# Side-chain swaps in a minibinder against 8-oxo-dGTP diphosphatase

The target is 8-oxo-dGTP diphosphatase from Actinomycetes.

Target sequence: MSSPIRVVGAVFVDGNRFLACRKAAGKSLAGMWEFPGGKIEEGETPKQALAREIEEELSVIATVGDKVTTTVYEYDFATIELTTFLCTIESGDLTLSDHDAIRWVSPAEAQELDWAPADIPAVKLVSSRL

Starting minibinder: QFTPRELEILKEAAREEFRYEQRKVERAEKNDPDEAARLRALFERREEKSVIRFDDYRFDFDGNLIEQ

Predicted structure:
Amino acid sequence: MSSPIRVVGAVFVDGNRFLACRKAAGKSLAGMWEFPGGKIEEGETPKQALAREIEEELSVIATVGDKVTTTVYEYDFATIELTTFLCTIESGDLTLSDHDAIRWVSPAEAQELDWAPADIPAVKLVSSRL
Amino acid sequence: QFTPRELEILKEAAREEFRYEQRKVERAEKNDPDEAARLRALFERREEKSVIRFDDYRFDFDGNLIEQ
Repeated sequence: MSSPIRVVGAVFVDGNRFLACRKAAGKSLAGMWEFPGGKIEEGETPKQALAREIEEELSVIATVGDKVTTTVYEYDFATIELTTFLCTIESGDLTLSDHDAIRWVSPAEAQELDWAPADIPAVKLVSSRL
Repeated sequence: QFTPRELEILKEAAREEFRYEQRKVERAEKNDPDEAARLRALFERREEKSVIRFDDYRFDFDGNLIEQ
């Protein structure tokens, strides 16, 4: 049994909407939607990793808040441990580098998107709390 | 800790993850038999384990909470 890859994801909320990002071609699960984020690197806390990944991927400085949930999901290519956190944008303008689309979605609109499986629990929890 | 309503939501998430794996196999069966065989084996292994995990909660593929 391989060790899970520890990943963090950011939930940005604006009113009754939250941010979804579509994985680019050439990525695992390309074309599916996810919360933006990435792997926790050696020496980082989960929140440090998330702030770093958000600046790298979206060109914004974010405050990382409360945890939403941690999901362990076994894909055919890896086991992923995804921890999601509520986040707010402190500064910067969203600029995509790793994703090919973003969308601010209401709970109803989120159901229309093809989310990566590991992200689904957080999507449903966030949707229920808006 | 999740509220009772949130636990019901997570049960449905577990079912949705199971259905995702089923659809992946079904799509491959139409287009790529070798990939379908590989995915079927992975699906059966996961189904045999019968565990999906959120935080400290574990669910079977029918969405039932498994006590810890």

All structures and changes in binding described here are computed predictions, and none has been checked by measurement.

## Trial 1: F54Y

With F54Y, in the binder's first strand, the modelled interaction gets stronger than in the starting design. Tyr54 lies against the target's Thr71 and Pro121, just as Phe54 does. The swap preserves the aromatic ring and adds a hydroxyl, but no new hydrogen bond appears to explain the gain. F54Y is carried forward.

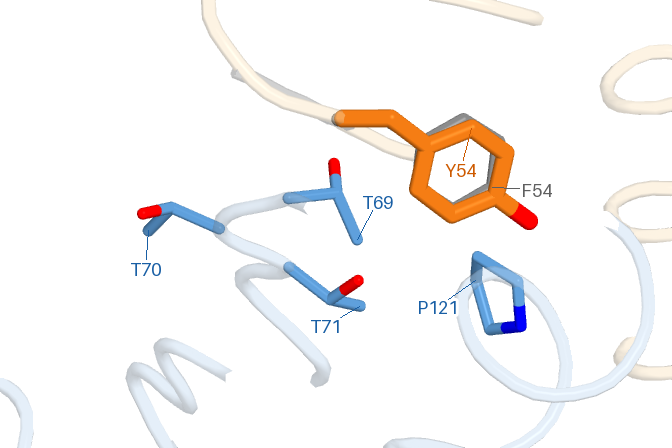
F54Y beside target Thr69, Thr70, Thr71 and Pro121, with the old side chain gray, the new one orange and target residues blue. Only one of the repeated predictions is pictured each time, with dashes for its possible hydrogen bonds; only those that persist from model to model count as bonds in the text.

## Trial 2: I52Y

I52Y, on the same strand, makes predicted affinity rise sharply. Ile52 has no lasting contact with the target, whereas Tyr52 just reaches the target's Tyr73. Binder Asp55 meanwhile loses its packing against target Thr69. The longer aromatic side chain may extend the interface, although so light a touch hardly explains so large a gain. The swap joins F54Y in the best design so far.

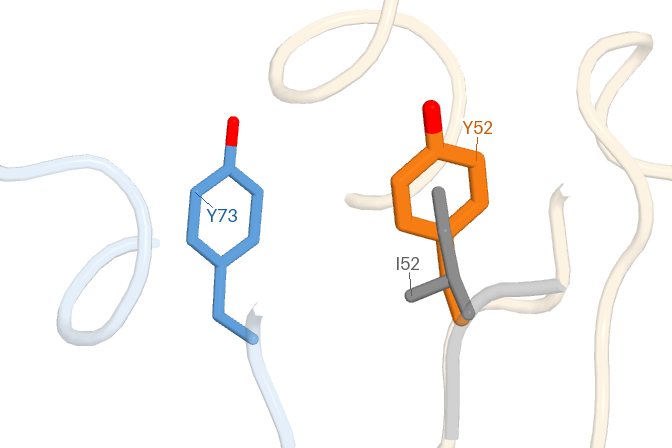
I52Y with target Tyr73.

## Trial 3: F2S

The F2S variant, altered in the binder's N-terminal loop, scores far below the best design so far. Phe2 rests on target Thr69 and Leu125, bridging a strand and a helix, while serine holds neither. Binder Ile9 gains contact with target Leu125 and Ser128, but binder Leu10 leaves target Pro121. The large hydrophobic ring appears to anchor this end of the interface, and it stays.

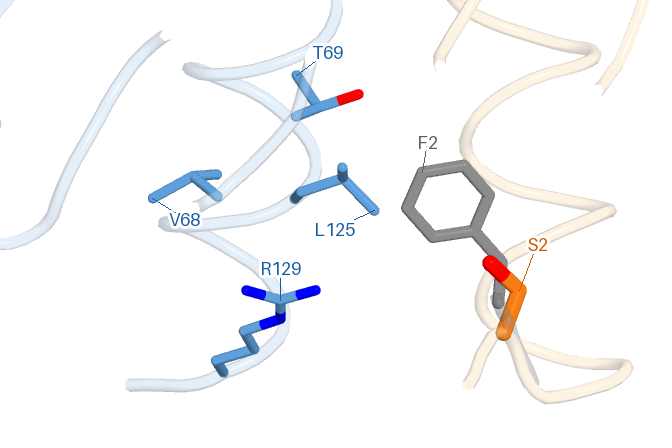
F2S with target Val68, Thr69, Leu125 and Arg129.

## Trial 4: F2D and R5L

Combining F2D with R5L, in the first helix, is expected to hurt badly. Asp2 gives up the phenylalanine's contacts with target Thr69 and Leu125, and Leu5 lacks the faint contact of Arg5 with target Ser128. Loss of the ring could suffice, as the serine variant suggests, but the share of R5L is unknown. Neither swap is kept.

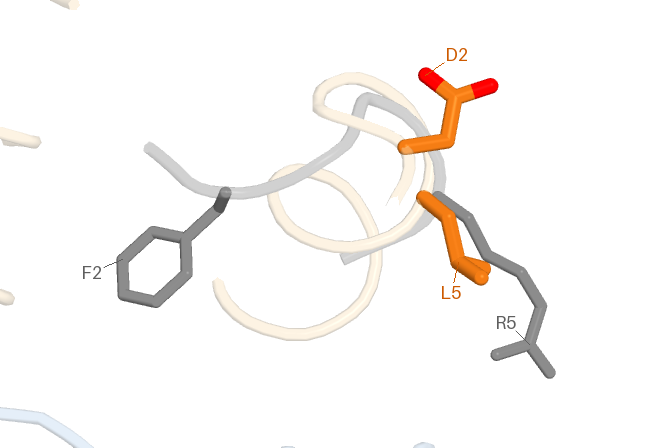
F2D and R5L, with the old binder laid onto the new pose and no target residue near enough to draw.

## Trial 5: E17K

Predicted affinity falls steeply with E17K, in the first helix. Glu17 sits against the target's Tyr73, Pro117 and Pro121, whereas the lysine variant cannot be placed on the target with confidence. A longer side chain of opposite charge may fit this site poorly, though there is no reliable structure to show how. Glu17 is retained.

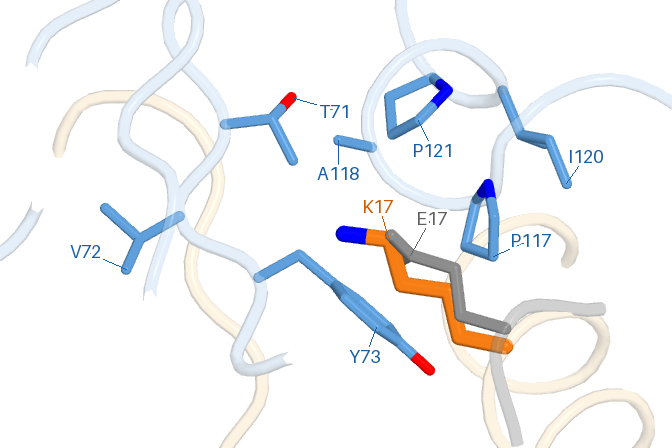
E17K with the surrounding target residues, including Tyr73, Pro117, Ile120 and Pro121.

## Trial 6: E21R and Y54S

When E21R in the first helix accompanies Y54S, the modelled interaction gets much weaker. Glu21 hydrogen-bonds to target Tyr73 and lies against it, while Arg21 only grazes Tyr73 and Glu74. Ser54 merely brushes the target's Thr71 and Pro121, which the tyrosine covers. Binder Glu17 and Tyr52 find new hydrogen bonds, but the first helix loses contacts with target Ile120, Pro121 and Lys124. Either swap could be responsible, and both are dropped.

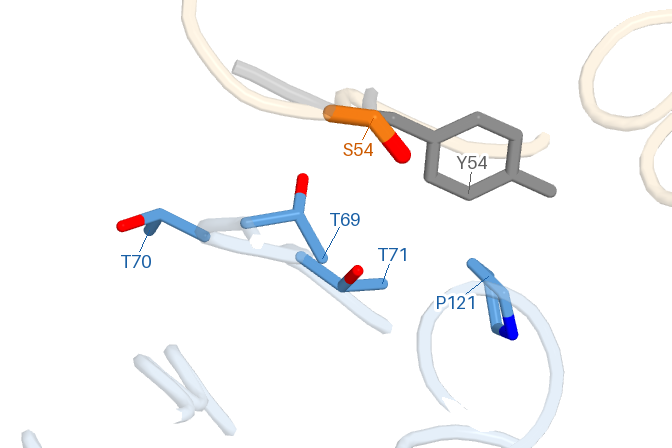
Y54S with target Thr69, Thr70, Thr71 and Pro121.

## Trial 7: L10F and R46K

A design carrying L10F in the first helix and R46K in the second scores well below the best design so far. Phe10 meets the same target residues as leucine, Pro121 and Leu125, but binder Phe2 loses target Thr69. Lys46 hydrogen-bonds to the backbone of target Glu74 without keeping the arginine's salt bridge to its side chain. Crowding and lost charge pairing are both plausible causes, and the pair is discarded.

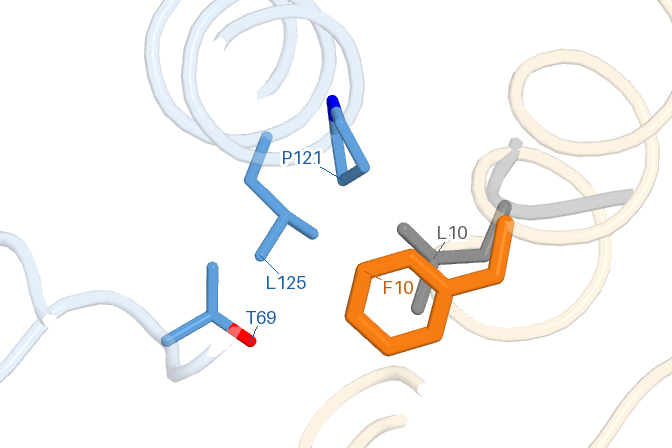
L10F with target Thr69, Pro121 and Leu125.

## Trial 8: R27E and K49R

Together, R27E in the first helix and K49R in the second are expected to help. Neither position holds a persistent target contact before or after the swaps, so contacts do not explain the improvement. A shift in overall charge or in the binder's own helical interactions is possible, and neither swap can be credited alone. Both enter the best design so far.

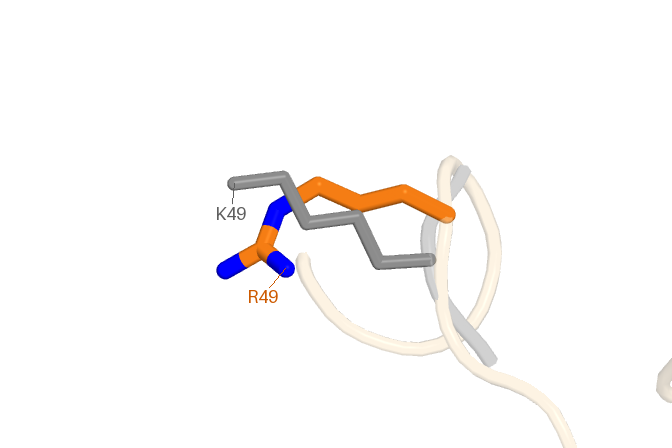
K49R, with no target residue close enough to draw.

## Trial 9: E12D

E12D, in the first helix, leaves predicted affinity essentially unchanged. Both glutamate and aspartate lie against target Lys124. The shorter side chain preserves the charge and the contact, which suggests that exact length matters little here. The design keeps Glu12.

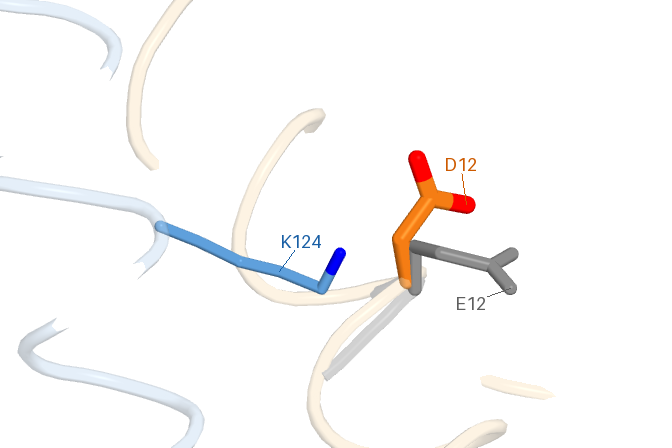
E12D with target Lys124.

## Trial 10: R46M and E47D

The modelled interaction gets weaker with R46M and E47D, neighbours in the second helix. Arg46 forms a salt bridge with target Glu74 and hydrogen-bonds to the backbone of Glu74 and Tyr75. Methionine has neither the charge nor the donor groups for this and loses contact, while binder Leu42 leaves target Asp76. Position 47 is off the interface with either residue, making R46M the likelier cause, though it is not tested alone. Neither swap is adopted.

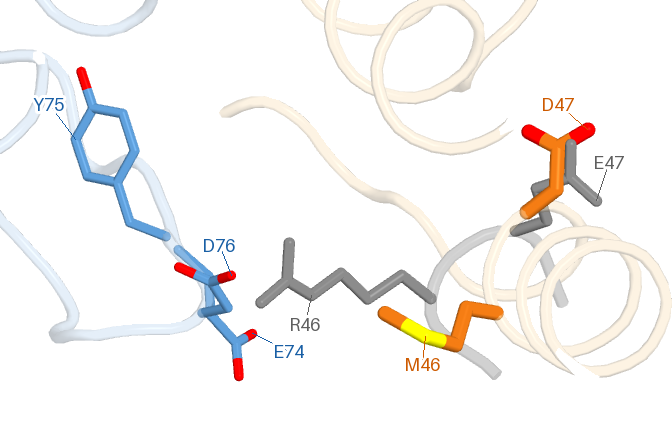
R46M and E47D with target Glu74, Tyr75 and Asp76.

## Trial 11: N31S

With N31S, in the first helix, the design scores about level with the best design so far. Neither asparagine nor serine engages the target. Elsewhere, binder Arg46 loses its salt bridge to target Glu74 and gains contact with Tyr73, hinting that this salt bridge alone is not decisive. Asn31 remains.

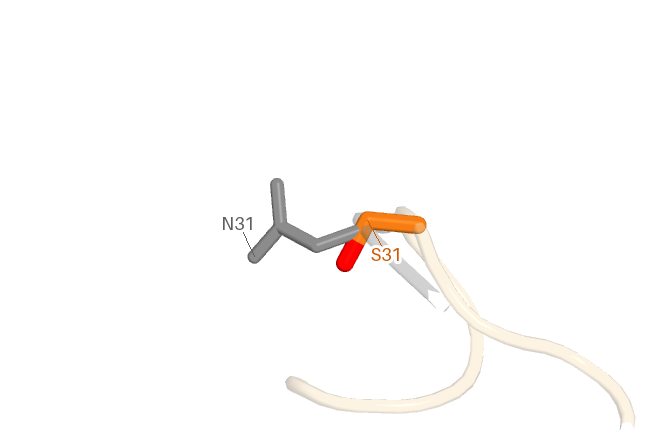
N31S, with no target residue within drawing range.

## Trial 12: E21Q and R46Y

Pairing E21Q with R46Y causes a large fall in predicted affinity. Gln21 keeps the hydrogen bond to target Tyr73 but not the close packing. Tyr46 retains only a hydrogen bond to the backbone of target Glu74, whose charge now pairs with binder Arg45. The first helix also loses contacts with target Ile120, Pro121 and Lys124. These remaining polar links seem insufficient, although the effects of the swaps cannot be separated. Both are set aside.

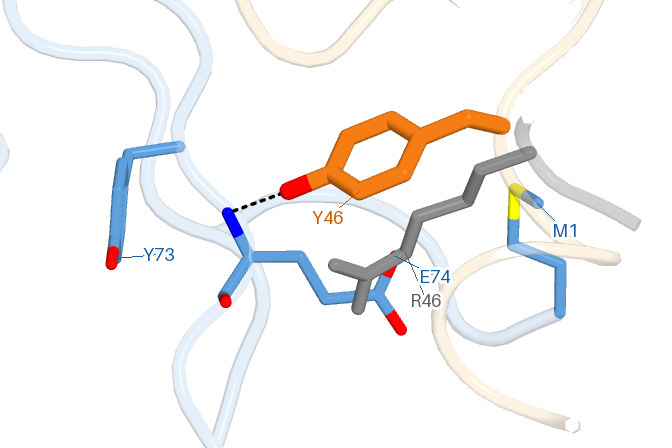
R46Y with target Met1, Tyr73 and Glu74, the old binder laid onto the new pose.

## Trial 13: F2Q and Y54S

F2Q together with Y54S is expected to hurt considerably. Gln2 only skims target Thr69 and no longer reaches Leu125. Ser54 hydrogen-bonds to Thr69 but gives up the target's Thr71 and Pro121, and binder Glu21 and Tyr52 both lose packing against target Tyr73. A small polar contact apparently cannot repay the surface covered by the two rings, which both stay.

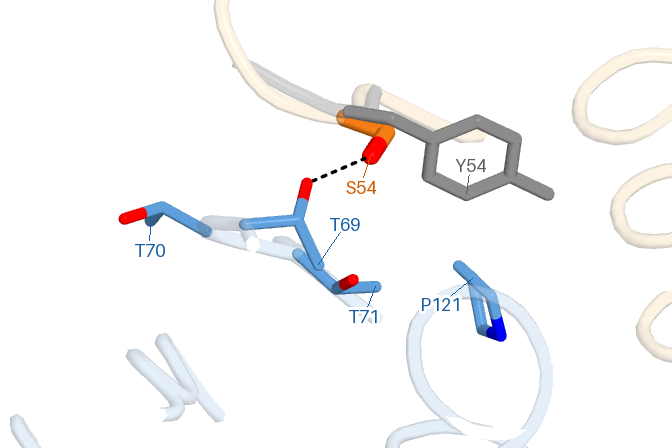
Y54S beside target Thr69, Thr70, Thr71 and Pro121.

## Trial 14: Y20A

After Y20A, in the first helix, the modelled interaction gets far weaker. Tyr20 nestles against target Met32, Tyr75 and Pro117, a largely hydrophobic group that alanine is too short to reach. Binder Glu12, Ala13 and Glu16 also lose contacts along the target's helix, suggesting that the ring helps seat the binder's whole first helix. Tyr20 is kept.

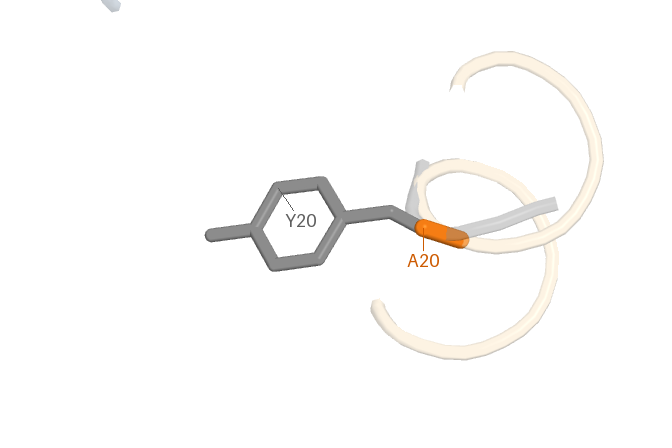
Y20A, with the old binder laid onto the new pose and no target residue close enough to show.

## Trial 15: E6I

E6I, early in the first helix, scores far below the best design so far. Isoleucine still touches target Leu125 but cannot reproduce the salt bridge from Glu6 to target Arg129. Despite some new contacts elsewhere, binder Phe2 loses target Thr69 and Leu125, and binder Leu10 loses Pro121. The lost charge, the branched shape or both may unsettle this end of the interface. Glu6 stays.

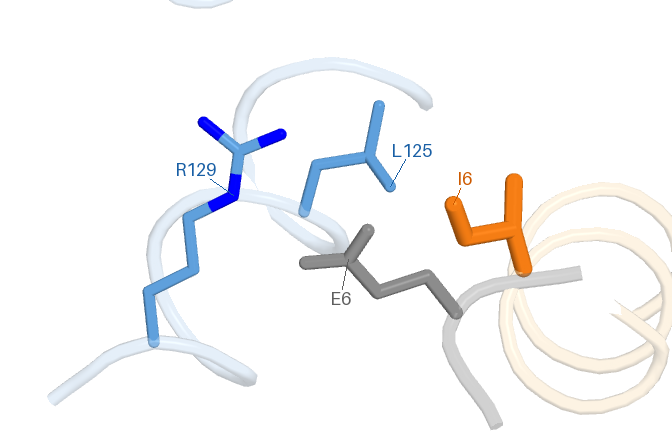
E6I with target Leu125 and Arg129.

## Trial 16: F2Q and E21P

Predicted affinity falls markedly when F2Q is combined with E21P. No reliable bound arrangement emerges, so new contacts cannot be described. The swaps remove the ring that covers target Thr69 and Leu125 and the carboxylate that hydrogen-bonds to target Tyr73. Proline, lacking a backbone NH, may also distort the first helix. Neither swap is carried forward.

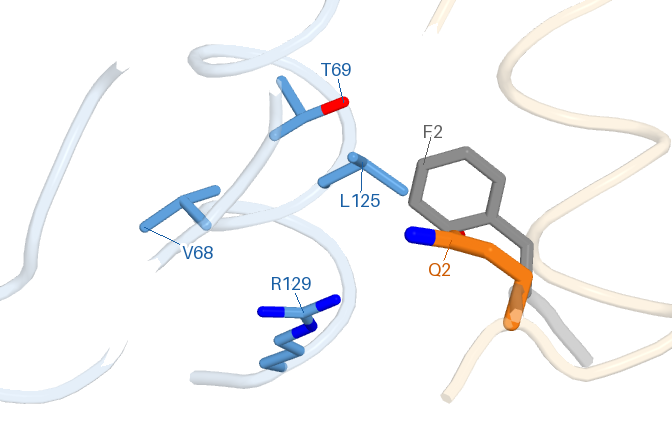
F2Q with target Val68, Thr69, Leu125 and Arg129.

## Trial 17: V25I

V25I, in the first helix, is expected to make little difference. Neither side chain maintains contact with the target, and the swap adds only a methylene to an already branched, hydrophobic residue. The design keeps Val25.

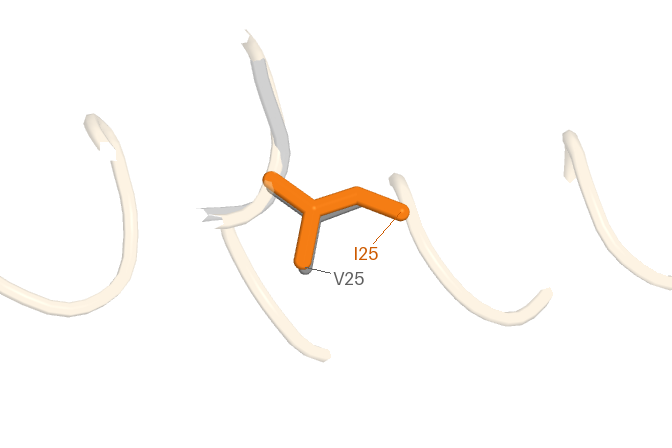
V25I, with no target residue near enough to draw.

## Trial 18: L10F

On its own, L10F makes the modelled interaction much weaker. Phe10 keeps the leucine's contacts with target Pro121 and Leu125, but binder Phe2 again loses target Thr69. The larger ring probably crowds its neighbour, and this swap could account for the loss seen when it is paired with R46K. Leu10 is retained.

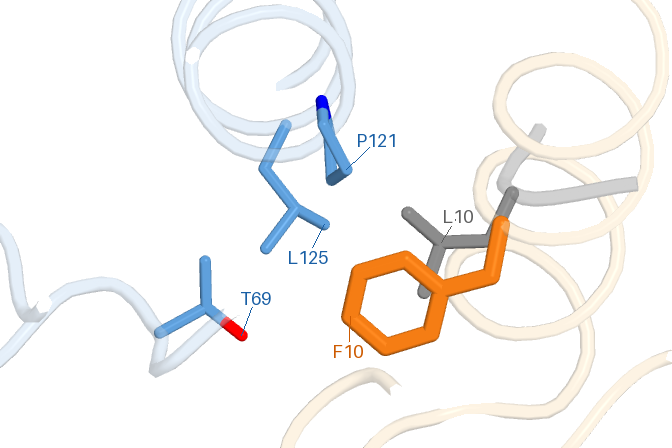
L10F beside target Thr69, Pro121 and Leu125.

## Trial 19: A13F

With A13F, in the first helix, predicted affinity falls a long way. Phe13 adds target Ile120 to the alanine's contacts with Pro121 and Lys124. However, binder Leu10 loses Pro121, Glu12 loses Lys124 and Glu16 loses Ile120. The ring seems to wedge apart helices that alanine allows to lie close, so Ala13 stays.

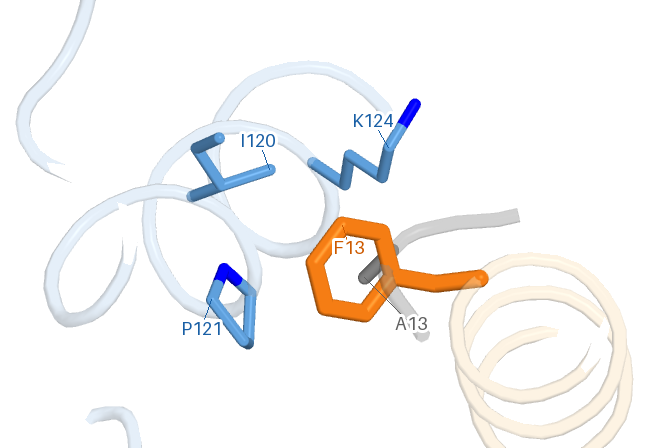
A13F with target Ile120, Pro121 and Lys124.

## The final design

The best design overall carries F54Y, I52Y, R27E and K49R. Its predicted affinity is far above that of the starting design, and its interface is modelled with confidence.

Final sequence: QFTPRELEILKEAAREEFRYEQRKVEEAEKNDPDEAARLRALFERREERSVYRYDDYRFDFDGNLIEQ

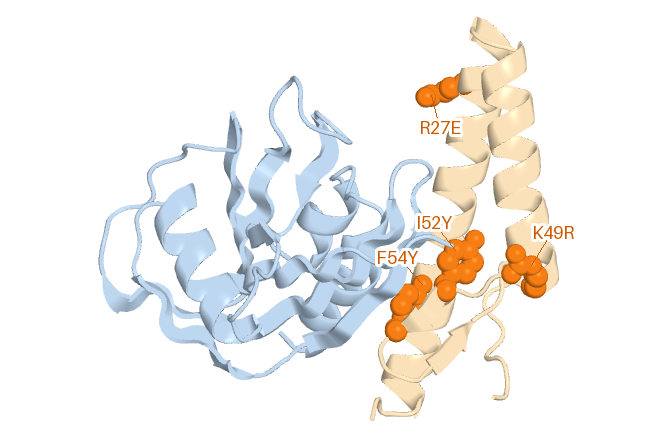
The whole final complex, with the target pale blue, the binder pale orange and side chains that differ from the start as orange spheres.

## What this target wants from a binder

The predictions favor aromatic side chains at several binder positions: Phe2 against target Thr69 and Leu125, Tyr20 against Met32, Tyr75 and Pro117, Tyr52 beside Tyr73, and Tyr54 against Thr71 and Pro121. Where the binder's first helix meets the target's Pro121, Lys124 and Leu125, they favor modest size, with leucine at position 10 and alanine at 13.

Among polar residues, the models prefer binder Glu6 paired with target Arg129, and Glu17 beside target Tyr73 and Pro117. Binder Glu21, hydrogen-bonded to target Tyr73, and Arg46, engaging target Glu74 and Tyr75, also appear worth keeping, although they are only changed alongside other swaps. Binder Arg53 and Asp55 form backbone hydrogen bonds with target Val72 and Thr70, but neither is varied. Glu27 and Arg49 are favored as a pair without touching the target, while conservative swaps at positions 12, 25 and 31 are about neutral.

The predictions argue against removing the rings at positions 2 and 20, and probably 54, against phenylalanine at 10 or 13, against isoleucine at 6, and against reversing the charge at 17.